The starting design was a 72-residue minibinder that laid two helices against its target, a bacterial lipoyl-binding domain-containing protein.

Target sequence: MSGDGRVKAPIPGIVTQIFVQVGDAVTLGQPLLILEAMKMENQIRAPRDGTLASVNVSAGEGVTLGQLLVELA

Starting binder sequence: DDDDDDDIREILGQFFDTVRRNYRRLPRRERRSFRREGLRSLRRFLRDNDDDDISRYERRRFVRRFRRLFRD

The predicted pose of the binder on its target:
């Protein structure tokens, strides 16, 4: 997956950790956050190189399938 | 800015991949509840995003595909 830099939840769950903040440079495949679904951790990774433009969720927040998590510039 | 149809199929592809990976790692007794929650999430997502080119036929195919993930 690559494209417009919008990274959306691939499964509903709870955000447990966020590793990045606005302005961070990231590389393809770099872990951005952890999404816990049914007691299993899913690492959400950067779909391309880029710079973090927004973080649209907070640690502890529940998210639904397809919800915007972060956006790369 | 909600041309949702391209994003919808991409999200569903990632959903199926994620479900497949997680299912293989689950203890057997948690697989039924995981499947139930996954199907519920898929149906909700399809209902919330059915205003684009996702027909009722295509919706049924996605649900059928989801169920096939658990037939091994």
């Amino acid at each position: 997956m690559s494209g417009d830099g919008r990274v959306k939840a691939p499964i509903p769950g709870i955000v447990t950790q966020i590793f990045v903040q606005v302005g961070d440079a990231v590389t393809l495949g770099q872990p951005l956050l952890i999404l816990e679904a049914m007691k299993m951790e899913n690492q959400i990774r950067a779909p391309r190189d880029g710079t973090l433009a927004s973080v649209n969720v907070s640690a502890g927040e529940g998210v639904t399938l397809g919800q915007l998590l972060v956006e790369l510039a | 800015d909600d041309d949702d149809d391209d994003d919808i199929r991409e999200i569903l592809g990632q959903f199926f991949d994620t479900v497949r990976r997680n299912y293989r790692r689950l203890p057997r007794r948690e697989r039924r509840s995981f499947r139930r929650e996954g199907l519920r999430s898929l149906r909700r997502f399809l209902r919330d995003n059915d205003d684009d080119d996702i027909s009722r036929y295509e919706r049924r195919r996605f649900v059928r595909r989801f169920r096939r993930l658990f037939r091994d």

All structures were computed, and every shift in binding was a prediction, with nothing measured. Along the binder's first helix, D7 formed a salt bridge with target K8, I11 rested on target K8, L65 and G66, and F15 covered target P10 and L65. Further along, binder T18 met the target's own I11, while binder N22, R25 and the loop residue L26 gathered around target M40. From the second helix, F34 and E37 reached target M38, S41 lay against target P12, and F45 against target L65. Each round altered the best binder so far, called the parent sequence.

Round 1 combined D1Y and N22W. Binder D1 had no lasting contact with the target, whereas N22 lay against target M40 and hydrogen-bonded to target N42. With both changes made, the parent sequence was predicted to remain the better binder, and it was kept. Y1 stayed free and W22 touched target A37, M40 and N42, but binder F15 shifted from target P10 to I11, and binder F34 lost target I11. The bulky indole may have disturbed the neighbouring packing, although neither change was tested alone.

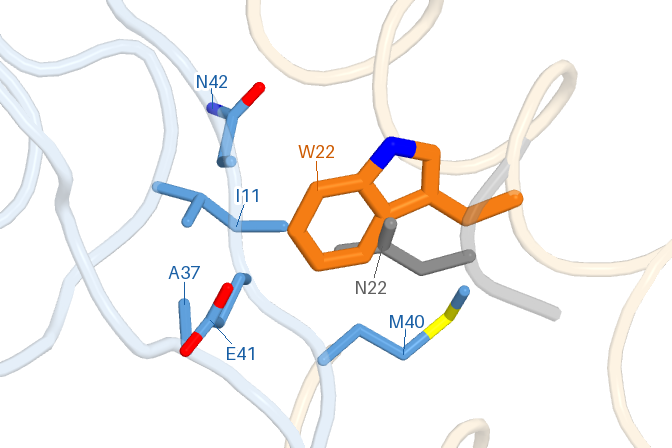
The N22W change beside target A37, M40 and N42, with the old side chain in gray, the new one in orange and target residues in blue. In every panel, a dashed line is a polar contact in that particular model; the text follows the consensus of the predictions, so the two can differ.

Round 2 made D3A at the start of the first helix, where the aspartate had no regular partner on the target. Of the parent sequence and the variant, neither was predicted to be the better binder, so the change was set aside. The alanine was equally unengaged, and although binder E10 gained a hydrogen bond to target S2, position 3 seemed to contribute little.

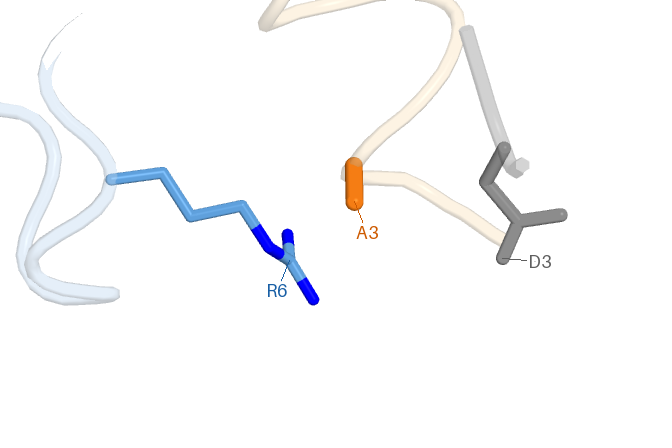
The D3A change near target R6, with the old binder laid onto the new pose.

In round 3, F45L replaced the second-helix ring that lay against target L65. Following this change, the binder was predicted to bind more weakly, and F45 was retained. The leucine still reached target L65, now joined by binder S41, but binder F15 lost target P10. The smaller side chain probably filled this hydrophobic corner less completely, letting the helices settle differently.

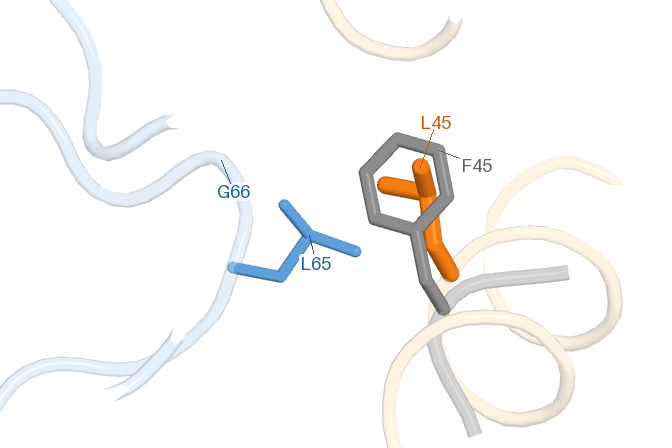
The F45L change beside target L65 and G66.

Round 4 introduced T18E in the first helix, where threonine touched target I11. Carrying the glutamate, the binder was expected to attach less firmly, and the change was dropped. E18 reached target P10 as well as I11, while binder F15 lost the former and binder F34 the latter. A carboxylate is costly to remove from water, and these nonpolar neighbours presumably offered it no compensation.

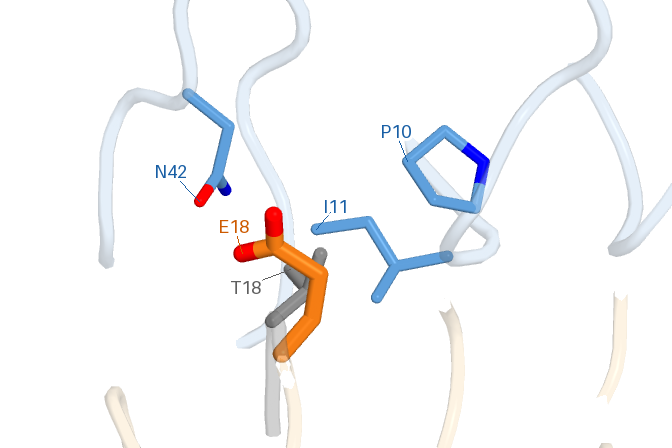
The T18E change among target P10, I11 and N42.

Round 5 paired F15W, at the ring covering target P10 and L65, with D48E, at a second-helix position lacking any stable target contact. With these changes, the binder was predicted to bind far worse, and both were discarded. The variant could not be placed reliably on the target, leaving no new contacts to interpret. An indole too large for the space at position 15 seemed a likelier cause than the conservative exchange at 48, but the two were not separated.

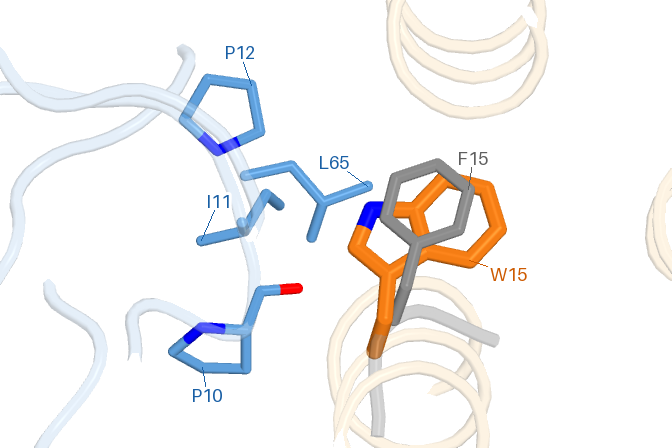
The F15W change with target P10, I11, P12 and L65.

Round 6 tested F34Y, adding a hydroxyl to the second-helix ring that touched target I11 and M38. The model indicated essentially unaltered binding, and the parent sequence stood. Y34 kept only target M38. Elsewhere, binder E10 met target S2 and hydrogen-bonded to its backbone, and binder D7 was no longer near the like charge of target D4. These small differences may have cancelled, or simply mattered little.

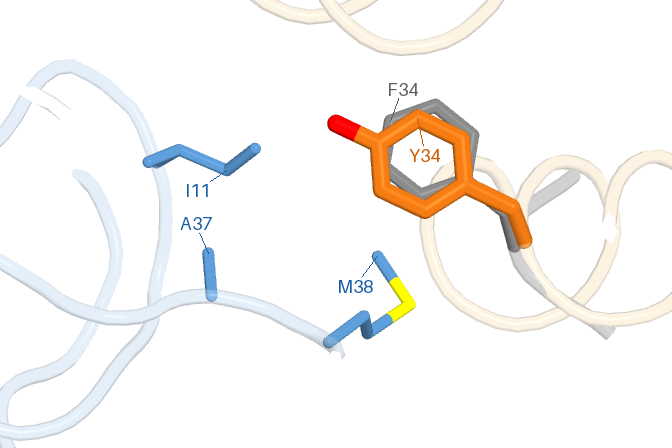
The F34Y change beside target I11, A37 and M38.

Round 7 brought together F15L and T18I, whose original side chains touched target P10 and L65, and target I11, respectively. Against this pair, the parent sequence was computed to be the better binder and was retained. I18 lay against target P10 and I11, but L15 only grazed those residues and target L65. Binder N22 lost its hydrogen bond and R25 left target M40, and new contacts from binder Q14, E30 and F45 evidently did not compensate. Looser packing at position 15 was a plausible cause, though T18I may have shared in it.

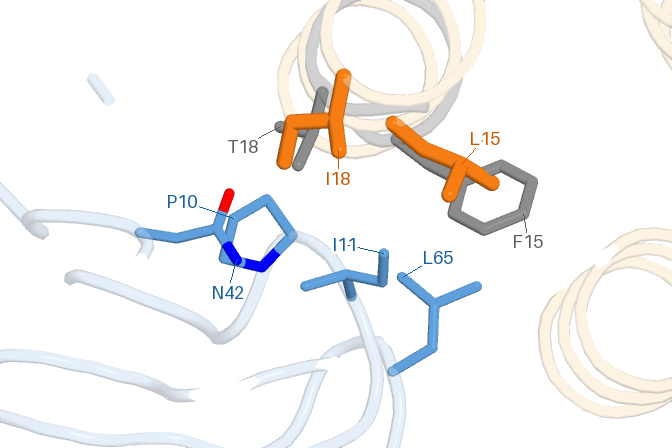
The T18I and F15L changes with target P10, I11, N42 and L65.

Round 8 made N22M alone, replacing the asparagine that touched target M40 and hydrogen-bonded to target N42. Of the two sequences, the variant was predicted to be the better binder, and it became the parent sequence. M22 gave up the hydrogen bond but nestled against target I11, A37 and M40. Binder F15 moved from target P10 to I11, and binder E10 bonded to the backbone of target S2. A flexible, nonpolar chain probably suited this hydrophobic patch better than either a polar amide or the rigid tryptophan of round 1.

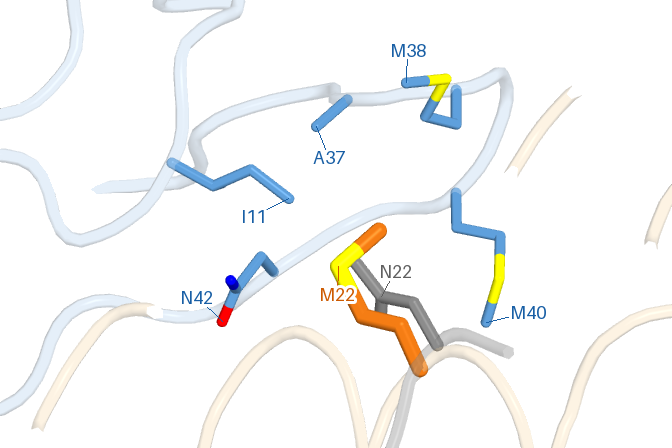
The N22M change among target I11, A37, M38, M40 and N42.

In round 9, F15I replaced the ring that now rested on target I11 and L65. Following the change, predicted binding was far weaker, and the phenylalanine stayed. No dependable arrangement of the complex emerged. Isoleucine is hydrophobic too, but it is shorter and branches close to the backbone, which suggested that this site depended on shape as well as nonpolar character.

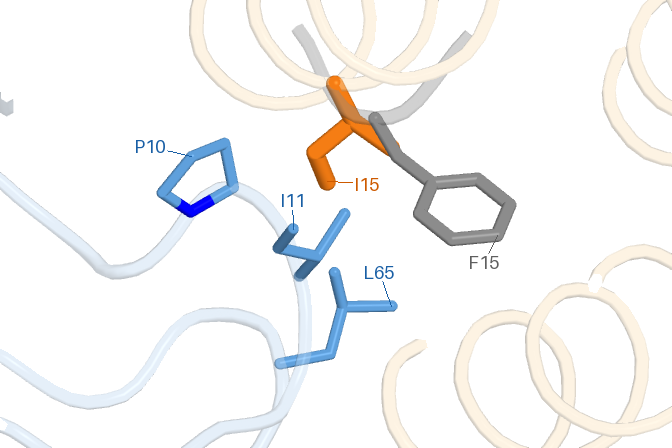
The F15I change beside target P10, I11 and L65.

Round 10 tried E37L in the second helix, where glutamate leaned on target M38. Carrying leucine, the binder was expected to attach with about equal firmness, and the change was not adopted. L37 touched the same methionine and nothing new, so removing the charge without extending the contact apparently achieved little.

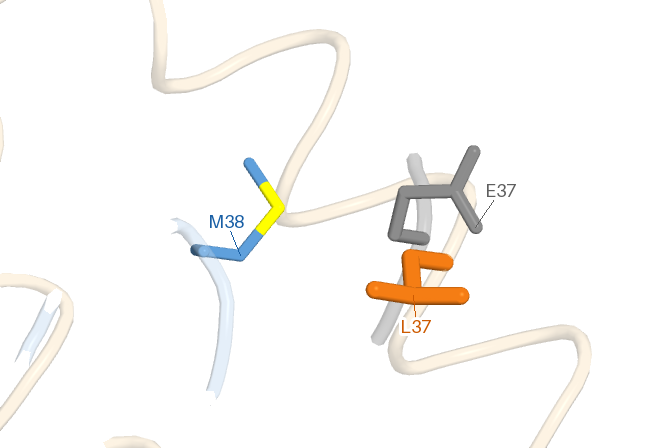
The E37L change next to target M38.

Round 11 made E30S, shortening a second-helix residue that only brushed target M38. With this change, the binder was predicted to bind about equally well, and the parent sequence was kept. The serine had no persistent target contact, consistent with a position at the margin of the interface.

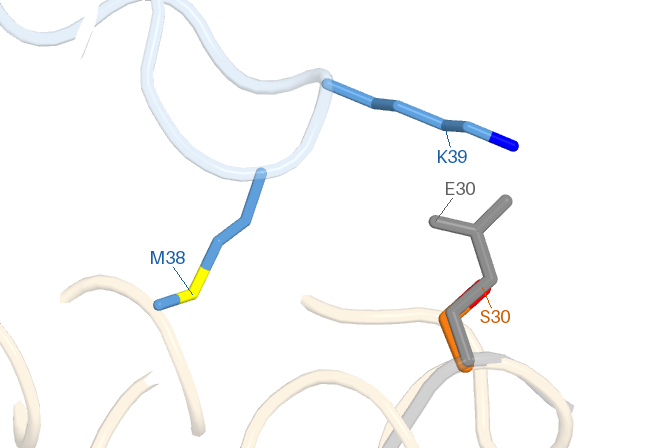
The E30S change near target M38 and K39.

Round 12 introduced F15D in place of the ring lying on target I11 and L65. The model indicated severely impaired binding, and the change was rejected. The variant had no trustworthy placement on the target. Aspartate both removed the broad aromatic surface and brought a charge to a nonpolar patch, and either effect could have contributed.

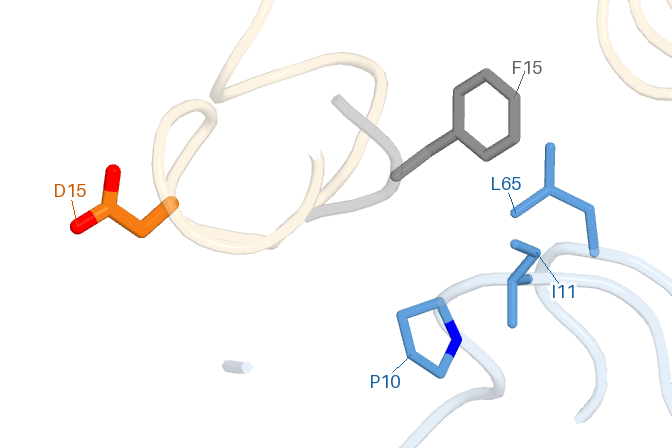
The F15D change with target P10, I11 and L65, the variant laid onto the earlier design's pose.

Round 13 tested R25V at the end of the first helix, where arginine lay along target M40. The variant was predicted roughly to match the parent sequence, which remained in place. Valine made only glancing contact with that methionine. The arginine's packing therefore seemed dispensable, perhaps because binder M22 and L26 still covered the same target residue.

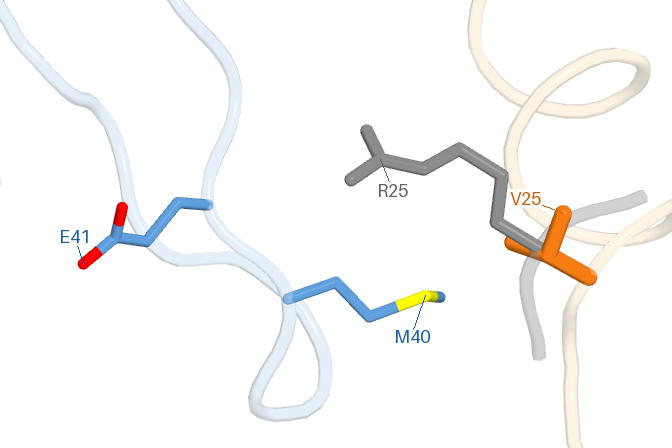
The R25V change beside target M40 and E41.

In round 14, E10H replaced a first-helix glutamate that touched target M1 and S2 and hydrogen-bonded to their backbone. Neither variant nor parent sequence emerged as the better predicted binder, and E10 was retained. The histidine held none of these contacts steadily. Chain ends are often mobile, which may explain why bonds to the target's amino terminus counted for little.

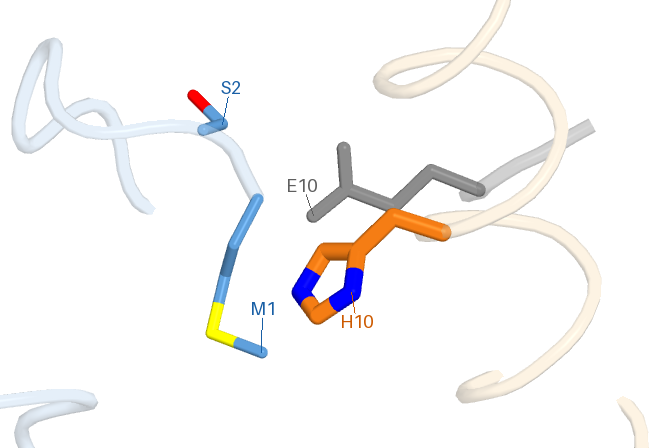
The E10H change near target M1 and S2.

Round 15 made F34L, at a ring whose only target partner by then was M38. Following this change, the binder was predicted to bind more strongly, and L34 joined M22 in the parent sequence. Leucine kept the contact with target M38, while binder F15 regained target P10 and binder M22 extended to target M38. A side chain smaller than phenylalanine or tyrosine may have let the surrounding residues seat more closely, making the benefit an indirect one.

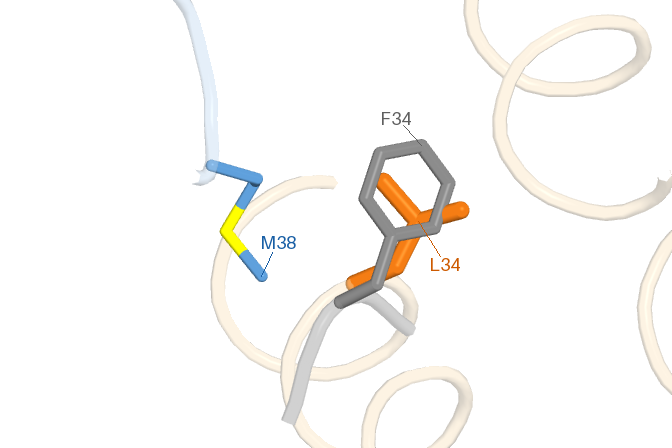
The F34L change next to target M38.

Round 16 combined I11Y and S41F, one on each helix. Binder I11 had rested on target K8, L65 and G66, and binder S41 on target P12. Carrying both aromatic residues, the binder was expected to attach far less firmly, and neither was kept. Its position on the target could not be established with confidence. Crowding at one or both sites was a reasonable inference, but the pairing left open which was responsible.

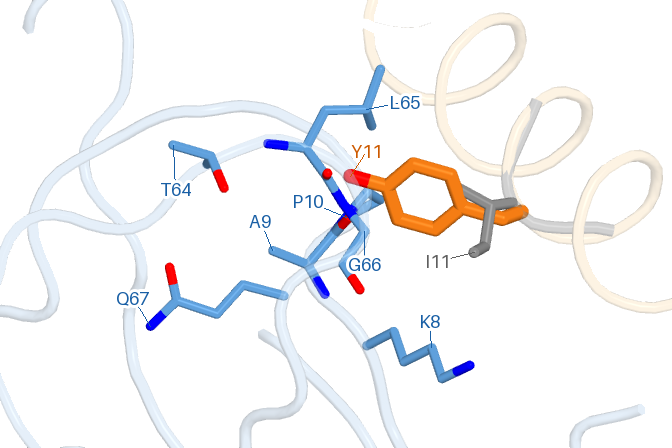
The binder's I11Y change with target K8, P10, L65 and G66, the variant laid onto the earlier design's pose.

Round 17 tried L26I in the loop between the helices, where leucine touched target M40. With isoleucine there, the binder was predicted to bind about as well as before, and the change was not carried forward. I26 preserved the contact, while binder D7 lost a salt bridge to target R6. The loop position appeared to tolerate either branching pattern.

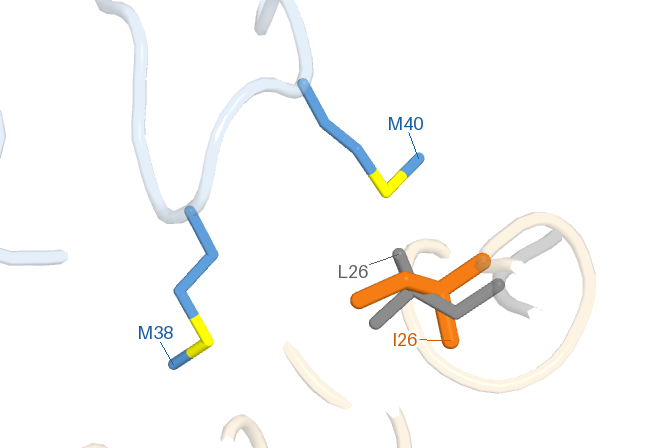
The L26I change beside target M38 and M40.

Round 18 paired L26M with E37F, at residues that touched target M40 and M38, respectively. The model indicated improved binding, and both changes entered the parent sequence. M26 stayed on target M40, whereas F37 spread across target I11, P12 and M38. The ring thus reached nonpolar surface that neither glutamate nor the leucine of round 10 had covered from this position. That was a plausible source of the gain, although a contribution from M26 could not be excluded.

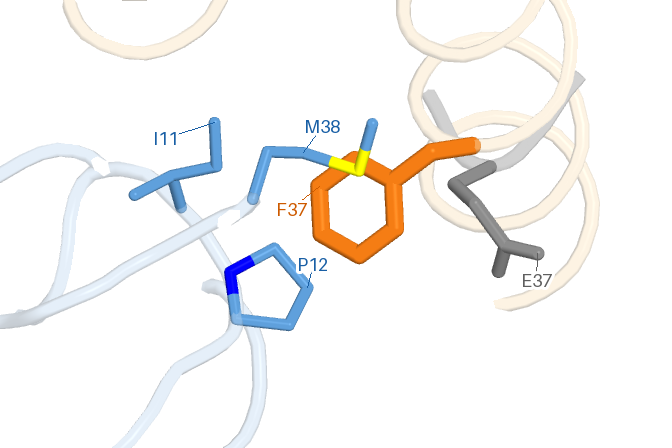
The E37F change among target I11, P12 and M38.

Round 19 introduced F45P, replacing the second-helix ring that rested on target L65. The parent sequence was predicted to be by far the better binder, and it was kept. P45 made no sustained target contact; binder L46 met target L65 instead, and binder R47 came close to the like charge of target K8. Proline lacks the backbone amide hydrogen that helices rely on, so it probably distorted this segment as well as removing the ring.

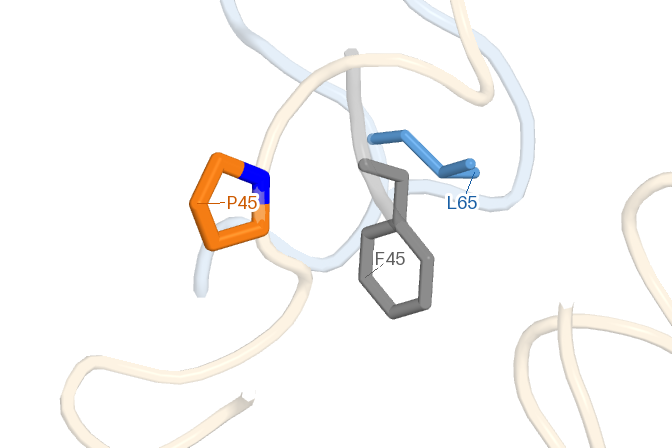
The F45P change next to target L65.

The best design overall was that of round 18, which carried N22M, L26M, F34L and E37F. It was predicted to bind far better than the starting design, and its interface was modelled with confidence.

Final binder sequence: DDDDDDDIREILGQFFDTVRRMYRRMPRRERRSLRRFGLRSLRRFLRDNDDDDISRYERRRFVRRFRRLFRD

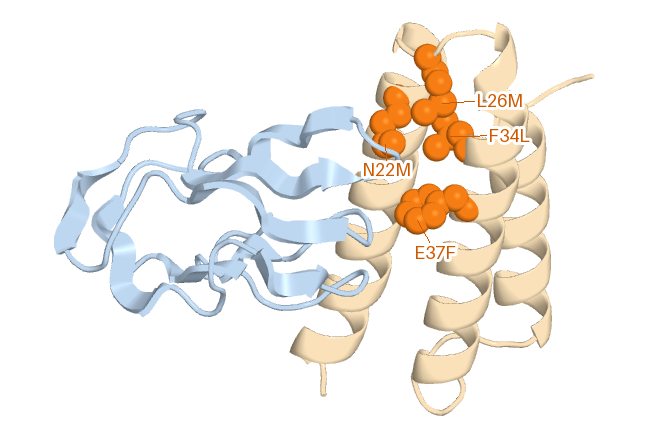
The whole final complex, with the target in pale blue, the binder in pale orange and the side chains that differ from the start as orange spheres.

Taken together, the predictions favored a binder that covered the target's nonpolar surface, from L65 across P10, I11 and P12 to A37, M38 and M40, with closely fitted hydrophobic side chains. On the binder, they favored phenylalanine at 15 and 45 around target L65, a flexible methionine at 22, and leucine over an aromatic ring at 34. Phenylalanine at 37 and methionine at 26 were favored as a pair. Binder I11, T18 and S41 were best left as they were, although only position 18 was changed alone. The changes tried at the more peripheral binder positions 3, 10, 25 and 30 made little predicted difference.

The predictions disfavored a negative charge at binder position 15 or 18, smaller side chains at 15 or 45, and especially proline within the helix at 45. Added bulk also called for caution, since variants with tryptophan at 15 or 22, or with aromatic rings at both 11 and 41, fared worse, though each involved paired changes. Hydrophobicity alone did not appear sufficient, and the modelled gains came where a side chain extended the nonpolar contact or allowed its neighbours to do so.